A tryptophan, flanked by phenylalanines and aliphatic residues, marks the helical binding site on this Exocyst subunit Exo70 family protein from Phaseoleae. Its partner here was a helical minibinder of 76 residues. Every structure and outcome below is a model's prediction, and none was checked by experiment.

Target sequence: MNNLTFIQLETKFYGLVPIFSQDWLRKITTKFQQNLELYLKSSWNKIVDFLKFDICESETSVAVGLLKDRINSFNEHFDEICNVQSTWFVYDEDLRKHIVKSIEDMLLPAYGNFIGRLQNFLGKHSYNYVKYGMFDVQDRIRNLFVVMKSKNLFLKQK

Starting binder: MTAREYFEENVEERAEEIAENLGYEDRKDEIKEQIEEDYDELMPDFDGEEGELGELKVEVYFEIAKILVFFKFNAQ

The predicted pose of the binder on its target:
Amino acid sequence: MNNLTFIQLETKFYGLVPIFSQDWLRKITTKFQQNLELYLKSSWNKIVDFLKFDICESETSVAVGLLKDRINSFNEHFDEICNVQSTWFVYDEDLRKHIVKSIEDMLLPAYGNFIGRLQNFLGKHSYNYVKYGMFDVQDRIRNLFVVMKSKNLFLKQK
Amino acid sequence: MTAREYFEENVEERAEEIAENLGYEDRKDEIKEQIEEDYDELMPDFDGEEGELGELKVEVYFEIAKILVFFKFNAQ
Repeated sequence: MNNLTFIQLETKFYGLVPIFSQDWLRKITTKFQQNLELYLKSSWNKIVDFLKFDICESETSVAVGLLKDRINSFNEHFDEICNVQSTWFVYDEDLRKHIVKSIEDMLLPAYGNFIGRLQNFLGKHSYNYVKYGMFDVQDRIRNLFVVMKSKNLFLKQK
Repeated sequence: MTAREYFEENVEERAEEIAENLGYEDRKDEIKEQIEEDYDELMPDFDGEEGELGELKVEVYFEIAKILVFFKFNAQ
């Protein structure tokens, strides 16, 4: 029952939770999860898909070409989405951490697997194509949603 | 005043505020429509509540709506 979104509602609206039904709190939590899943799918799933593929029948030169195309597509789209979303703001640090964790859980395993496969096919030449180490990717994700107007809290404006 | 009446009196101004805070000022009408659609899904059991308690529940809804709109409009 306790997911991060539900816990955040309880802490932010501490004295107000008892005036709402448990059924309503479940509806709110479900709605948050639905909207978060849409965001992850539209924004990050495409990037993760660049990292997933089968190379069961490929010649070495074909496999290398495919890997190059996939890592280049990843780098381009990862740069684009991180540059845009580093300027977005999430008012609640616990919520921001939850979103970041959700992105990390989608992306980091896929990226680590892909980089390992790239290194297996290219050896030292993989350095020509790997723009980001695992910690570099994680660091950029952890810096999403942090730009804040100095005198405004998103939920307390007005 | 009922919760529904309070919501209707305030949704235009709050949608404008939310749109400005998210950087979607040119999409204010879309944001208002989404806030209204989500209200009708989530809040109708409270619509007849009068006084400060009903108004407080709508204020909590407006805070939640900021988050819902953020995810929805950044999914598009």

In the starting model, binder helix 2 covered that tryptophan, the target's Trp24, and paired its own Asp38 and Glu41 with the target's Lys31. Helix 3 ran along a hydrophobic stretch from the target's Ile19 and Phe20 to Tyr39 and Trp88. Each round made two swaps in the baseline, the best binder up to that point.

## Round 1: Positions 66 and 71

With K66Y+F71L, the modelled interface improved. In helix 3, Lys66 had only grazed the target, whereas tyrosine lay against the target's Phe89 and Tyr91 and hydrogen-bonded to the Phe89 backbone. Leu71 kept the phenylalanine's contacts with the target's Asn35, Leu36, Tyr39 and Ile99 and added Phe32. An aromatic partner for the loop and a better-fitting pocket residue could both have helped, although the pose also shifted. Both swaps entered the baseline.

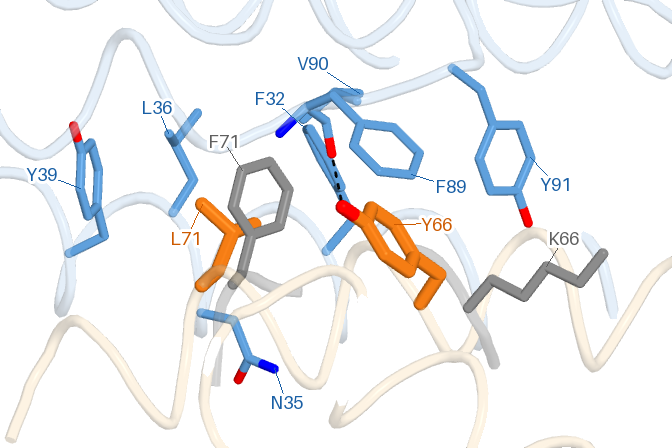
K66Y and F71L near the target's Phe32, Tyr39, Phe89 and Tyr91, with old side chains gray, new ones orange and target residues blue. In every panel, a dashed line is a polar contact in that particular model; some don't hold up in repeat predictions, and the text doesn't count them.

## Round 2: Positions 43 and 59

M43F+E59D made no appreciable difference in silico, and the baseline stood. Met43 in helix 2 had rested on the target's Phe20, while phenylalanine merely brushed Lys27. Asp59 hardly reached the target. A new hydrogen bond from binder Asp45 to the target's Ser21 may have offset the lost packing.

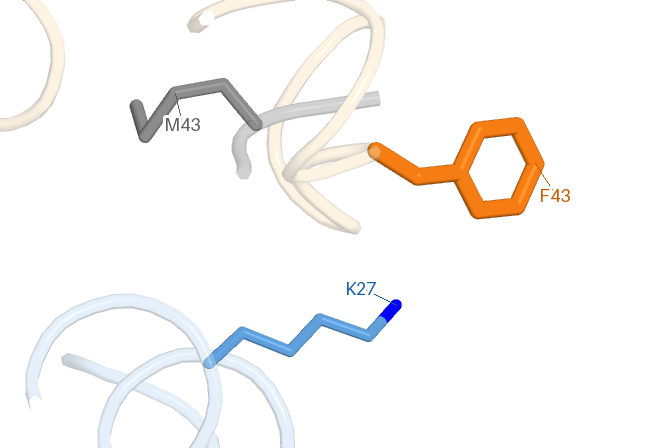
M43F beside the target's Lys27, with the old binder laid onto the new pose.

## Round 3: Positions 71 and 75

L71I+A75H was predicted to weaken binding greatly and was dropped. Of the leucine's pocket contacts, Ile71 retained only the target's Asn35, suggesting that branching near the backbone fitted poorly. His75, just beyond helix 3, met the target's Tyr39 and Ser42 but lost alanine's Leu38 contact and backbone hydrogen bond. The binder shifted, and its Tyr66 lost its hold on the target loop.

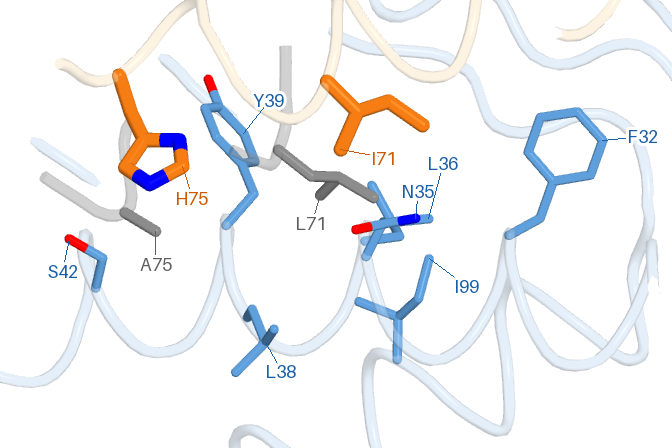
L71I and A75H near the target's Phe32, Asn35, Leu38, Tyr39 and Ser42.

## Round 4: Positions 63 and 72

E63D+K72P underperformed in silico and was set aside. The shorter Asp63 kept a backbone hydrogen bond with the target's Tyr91 but no longer reached Phe154. Pro72 settled against the target's Asn35, which lysine had only skimmed. Proline lacks an amide hydrogen, however, and may have strained the end of helix 3.

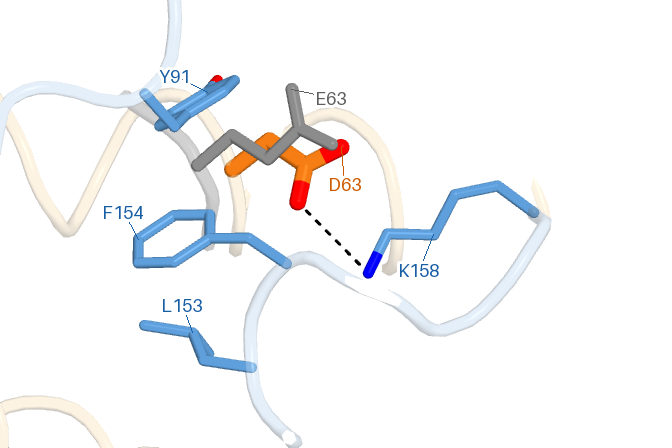
E63D near the target's Tyr91 and Phe154.

## Round 5: Positions 64 and 71

The modelled interface deteriorated with I64F+L71Y, so neither swap was kept. Phe64 still touched the target's Trp24 and Ile28 but traded Phe13 for Lys12 and Leu16. Tyr71 lost contact with the target's Ile99. The two larger side chains may have displaced helix 3, since the pose moved and binder Tyr66 lost its hydrogen bond.

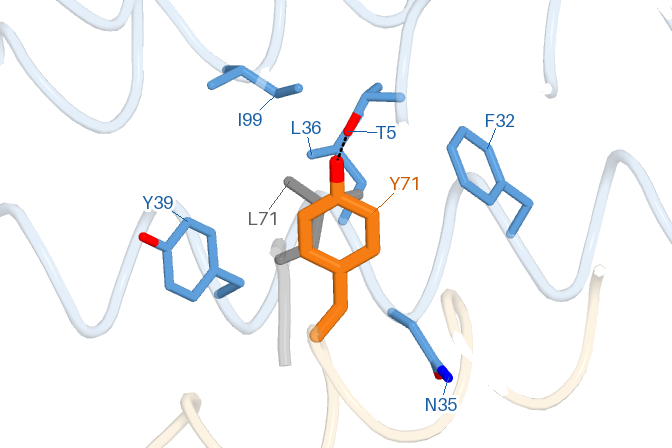
L71Y among the target's Phe32, Leu36, Tyr39 and Ile99.

## Round 6: Positions 63 and 68

E63K+L68Y was computed to be roughly neutral, leaving the baseline unchanged. Despite the reversed charge, Lys63 preserved the backbone bond with the target's Tyr91, and it exchanged Phe154 for Tyr14. Tyr68 packed against the target's Lys31 and Phe32 as leucine had, with a hydrogen bond to the Ile28 backbone replacing one to Asn35. Either nonpolar surface apparently served there.

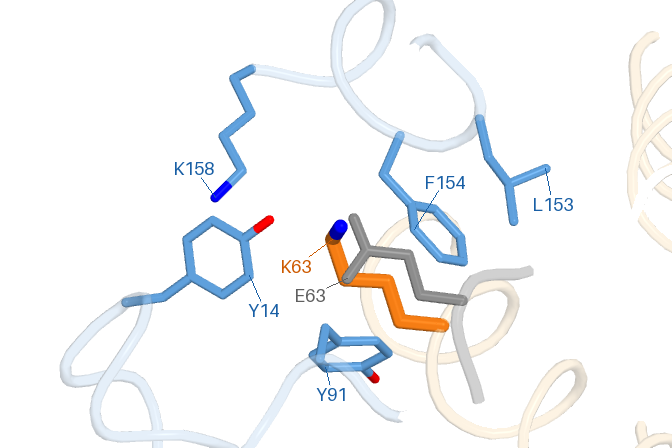
E63K near the target's Tyr14, Tyr91 and Phe154.

## Round 7: Positions 42 and 75

L42Y+A75I was computed to be unfavorable and went no further. Leu42 in helix 2 had covered the target's Lys27 and Ile28. Tyrosine extended onto Lys31 as well, and that lysine's salt bridges with binder Asp38 and Glu41 disappeared, perhaps crowded out by the ring. Ile75 kept contact with the target's Leu38 but lost the backbone bond to Ser42.

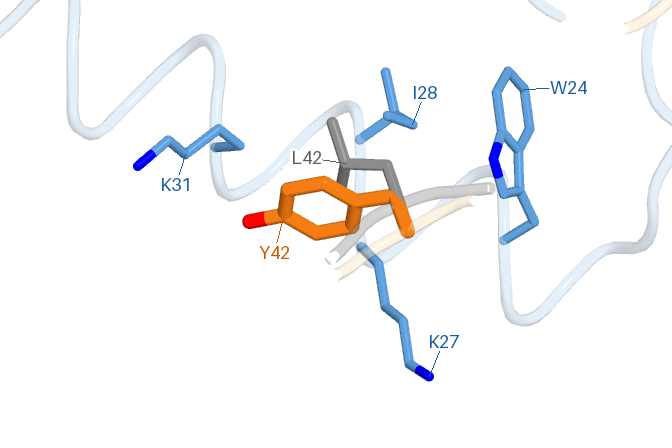
L42Y beside the target's Lys27, Ile28 and Lys31.

## Round 8: Positions 21 and 42

N21I+L42W was predicted to weaken binding and was discarded. Position 21 in helix 1 remained peripheral. Trp42 spread onto the target's Lys31 and made a backbone hydrogen bond with Trp24, but the pose shifted, costing the binder its Met43 contact with Phe20 and its Glu63 bond with Tyr91. The indole may have been too bulky for the original arrangement.

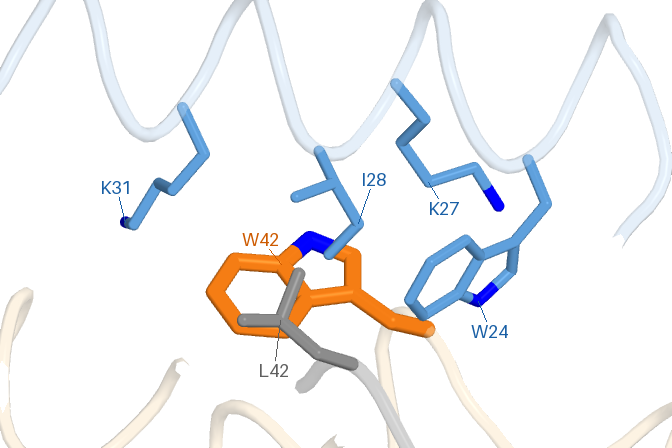
L42W beside the target's Trp24, Lys27, Ile28 and Lys31.

## Round 9: Positions 42 and 74

L42T+N74I left predicted binding about the same and was not adopted. The compact Thr42 still reached the target's Lys27 and Ile28. At the end of helix 3, Ile74 retained asparagine's contacts with the target's Tyr39 and Trp88 while losing a backbone bond to Ser42. Preserved packing seemed to be sufficient.

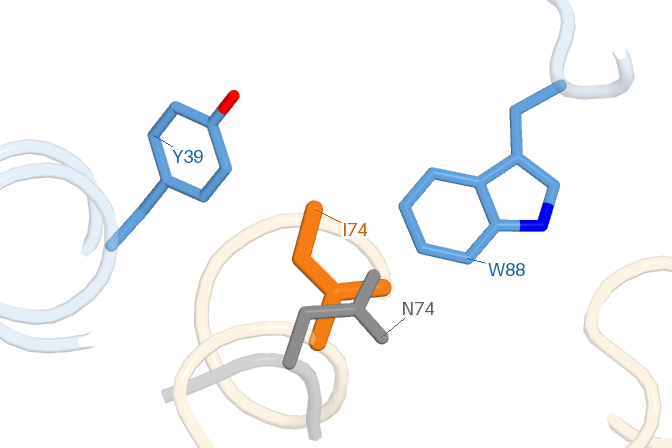
N74I beside the target's Tyr39 and Trp88.

## Round 10: Positions 53 and 68

L53M+L68K underperformed badly in silico and was rejected. Met53 leaned on the target's Ile19, which leucine had scarcely met. Lys68, however, lost the target's Phe32 and lay against Lys31 and Asn35, and the pose shifted. Replacing a hydrophobic contact with a positive charge beside another lysine was the likelier problem.

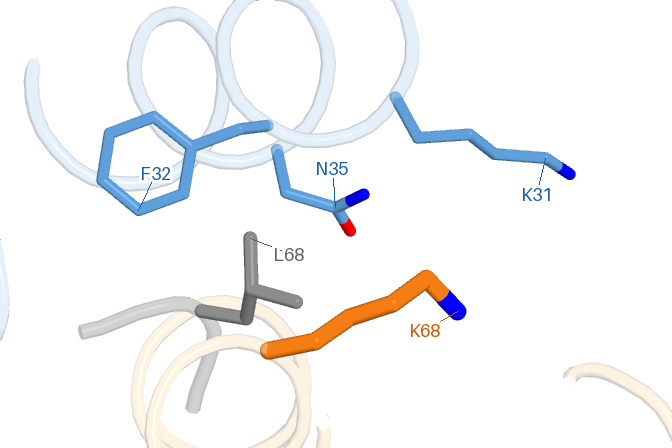
L68K near the target's Lys31, Phe32 and Asn35.

## Round 11: Positions 21 and 44

N21Q+P44G outperformed the baseline in silico. Gln21 only grazed the target's Lys151, and neither proline nor glycine at position 44 made a steady contact, so the contacts did not explain the gain. Removing a proline may have relaxed helix 2, but the two effects could not be separated. Both swaps were carried forward.

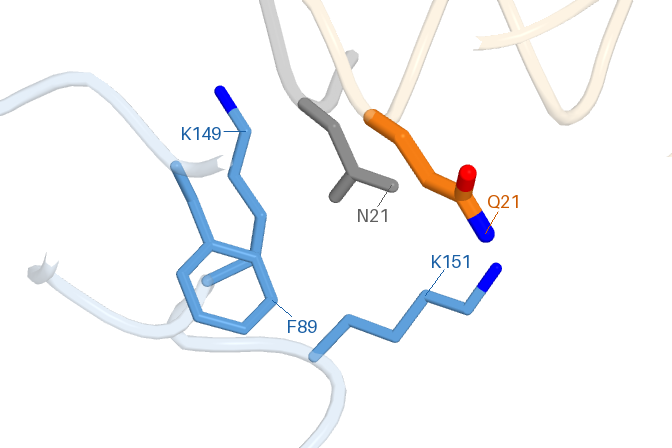
N21Q near the target's Phe89, Lys149 and Lys151.

## Round 12: Positions 41 and 57

The modelled interface deteriorated sharply with E41W+K57T, and the pair was dropped. Trp41 gave up the salt bridge to the target's Lys31 for a glancing touch on Lys27. Thr57 in helix 3 still met the target's Ile19 and Phe20 but lacked lysine's hydrogen bond to the Ile19 backbone. Losing both polar anchors probably let the binder shift.

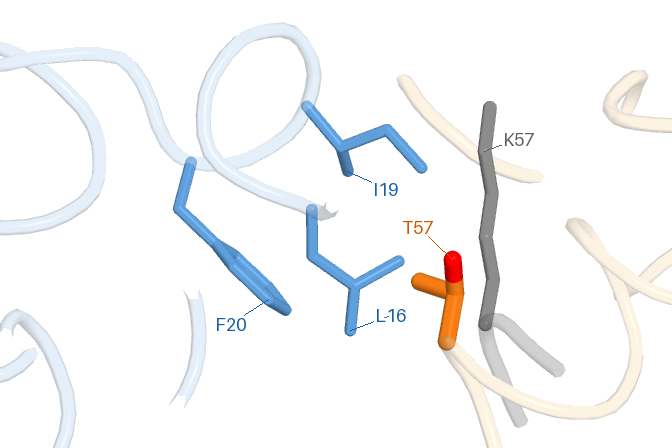
K57T near the target's Leu16, Ile19 and Phe20.

## Round 13: Positions 23 and 71

G23R+L71D was computed to be highly unfavorable and was abandoned. No reliable pose emerged, so the new contacts could not be read. Aspartate would bring a charge into the largely nonpolar pocket that Leu71 had filled, a plausible cause. Gly23 had made no steady target contact, but replacing it could also have disturbed its binder loop.

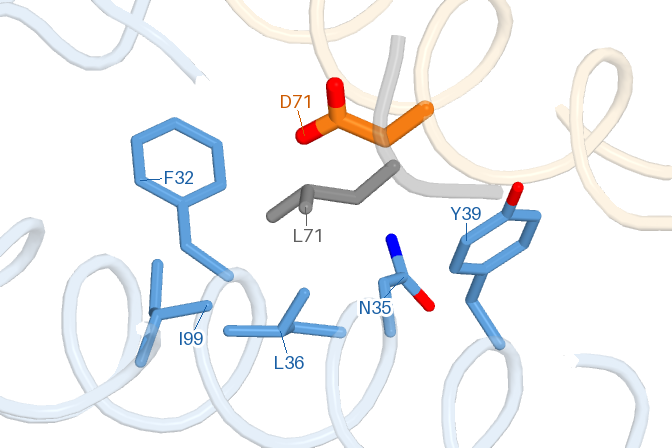
L71D with the target's Phe32, Leu36, Tyr39 and Ile99.

## Round 14: Positions 46 and 63

F46Y+E63M underperformed in silico and was not retained. Tyr46 in helix 2 kept phenylalanine's packing on the target's Phe20 and Trp24 and added hydrogen bonds to Ser21. Met63 gained packing against the target's Tyr91. These local gains did not account for the result, though elsewhere binder Ile64 and Ile67 lost the target's Phe13 and Leu95, respectively.

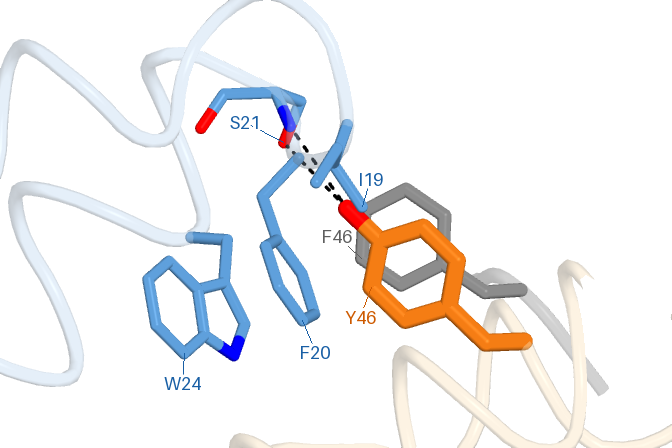
F46Y near the target's Phe20, Ser21 and Trp24.

## Round 15: Positions 21 and 46

Q21R+F46R was predicted to weaken binding, so the baseline held. Arg21 stayed at the margin, just brushing the target's Tyr91. Arg46 retained the target's Trp24 but lost Phe20, suggesting that a flexible, charged side chain covered this aromatic pair less well than phenylalanine.

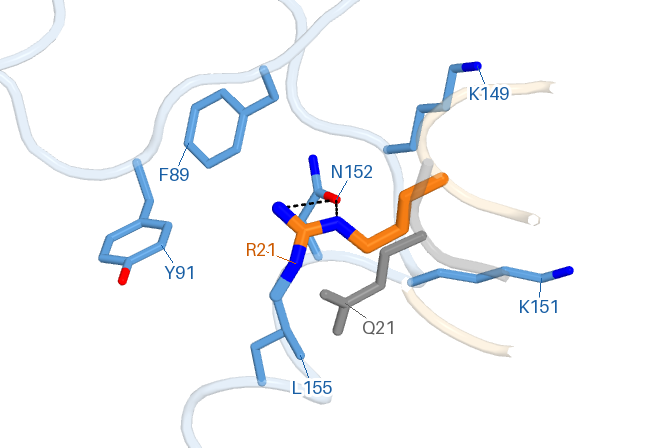
Q21R near the target's Phe89, Tyr91 and Lys151.

## Round 16: Positions 42 and 72

With L42N+K72M, the modelled interface deteriorated severely, and both swaps were discarded. Asn42 touched the target's Ile28 but no longer Lys27, while Met72, like lysine, only skimmed Asn35. Asparagine lacks the methyl group of the tolerated threonine and may have suited this patch poorly, though the small contact change hardly explained so large a decline.

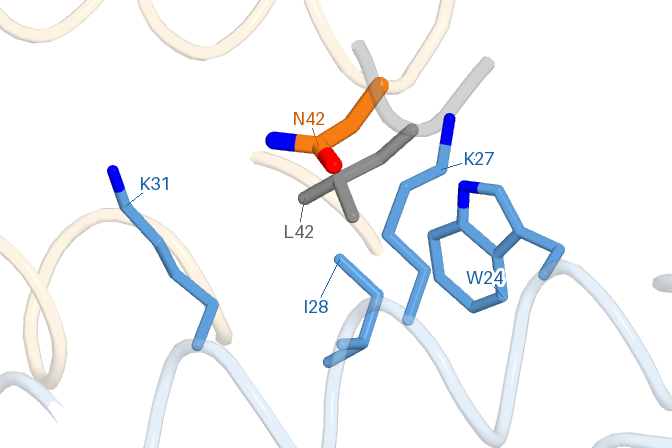
L42N beside the target's Trp24, Lys27 and Ile28.

## Round 17: Positions 64 and 75

I64F+A75S was computed to be unfavorable and was not kept. Phe64 retained isoleucine's contacts with the target's Phe13, Trp24 and Ile28 and added Leu16, while Ser75 reproduced alanine's contacts. The contacts offered no clear explanation, but both designs carrying Phe64 fared worse, hinting that the ring was too large.

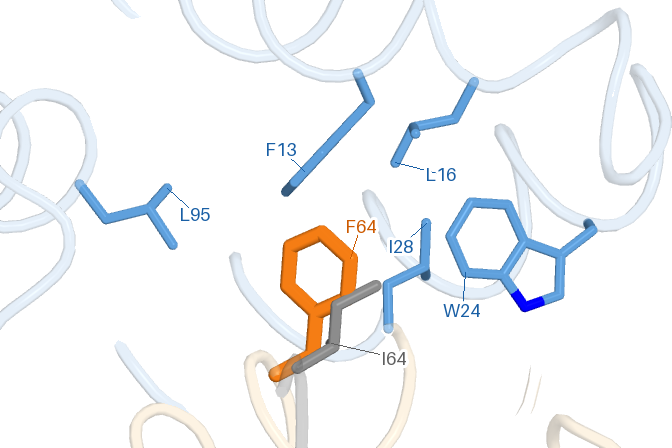
I64F among the target's Phe13, Leu16, Trp24 and Ile28.

## What the predictions favor

The best design came from round 11 and combined K66Y+F71L with N21Q+P44G. It far outperformed the starting binder in silico, and its interface was modelled with confidence.

Final binder: MTAREYFEENVEERAEEIAEQLGYEDRKDEIKEQIEEDYDELMGDFDGEEGELGELKVEVYFEIAYILVFLKFNAQ

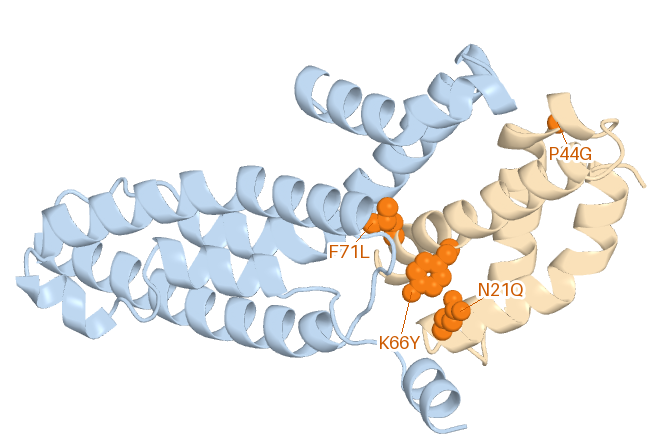
The whole final complex, with the target pale blue, the binder pale orange and side chains that differ from the start as orange spheres.

The predictions favor a closely fitted hydrophobic face on helix 3: Ile64 against the target's Trp24 and Ile28, Ile67 and Leu68 on Phe32, Phe70 on Trp88, and Leu71 in the pocket lined by Phe32, Leu36, Tyr39 and Ile99. Beside these, they favor binder Tyr66 at the target's Phe89 and Tyr91, and a small alanine at position 75. On helix 2, they favor Phe46 over the target's Phe20 and Trp24, with a modestly sized, at least partly nonpolar residue at position 42. Polar anchors complete the fit, with binder Asp38 and Glu41 pairing with the target's Lys31, and binder Lys57 reaching the Ile19 backbone.

Because swaps came in pairs, individual effects remain inferences. The models nevertheless argue against large rings at binder positions 42 and 64, charges at 46, 68 and 71, isoleucine or tyrosine at 71, asparagine at 42, proline in helices 2 and 3, and loss of the polar anchors.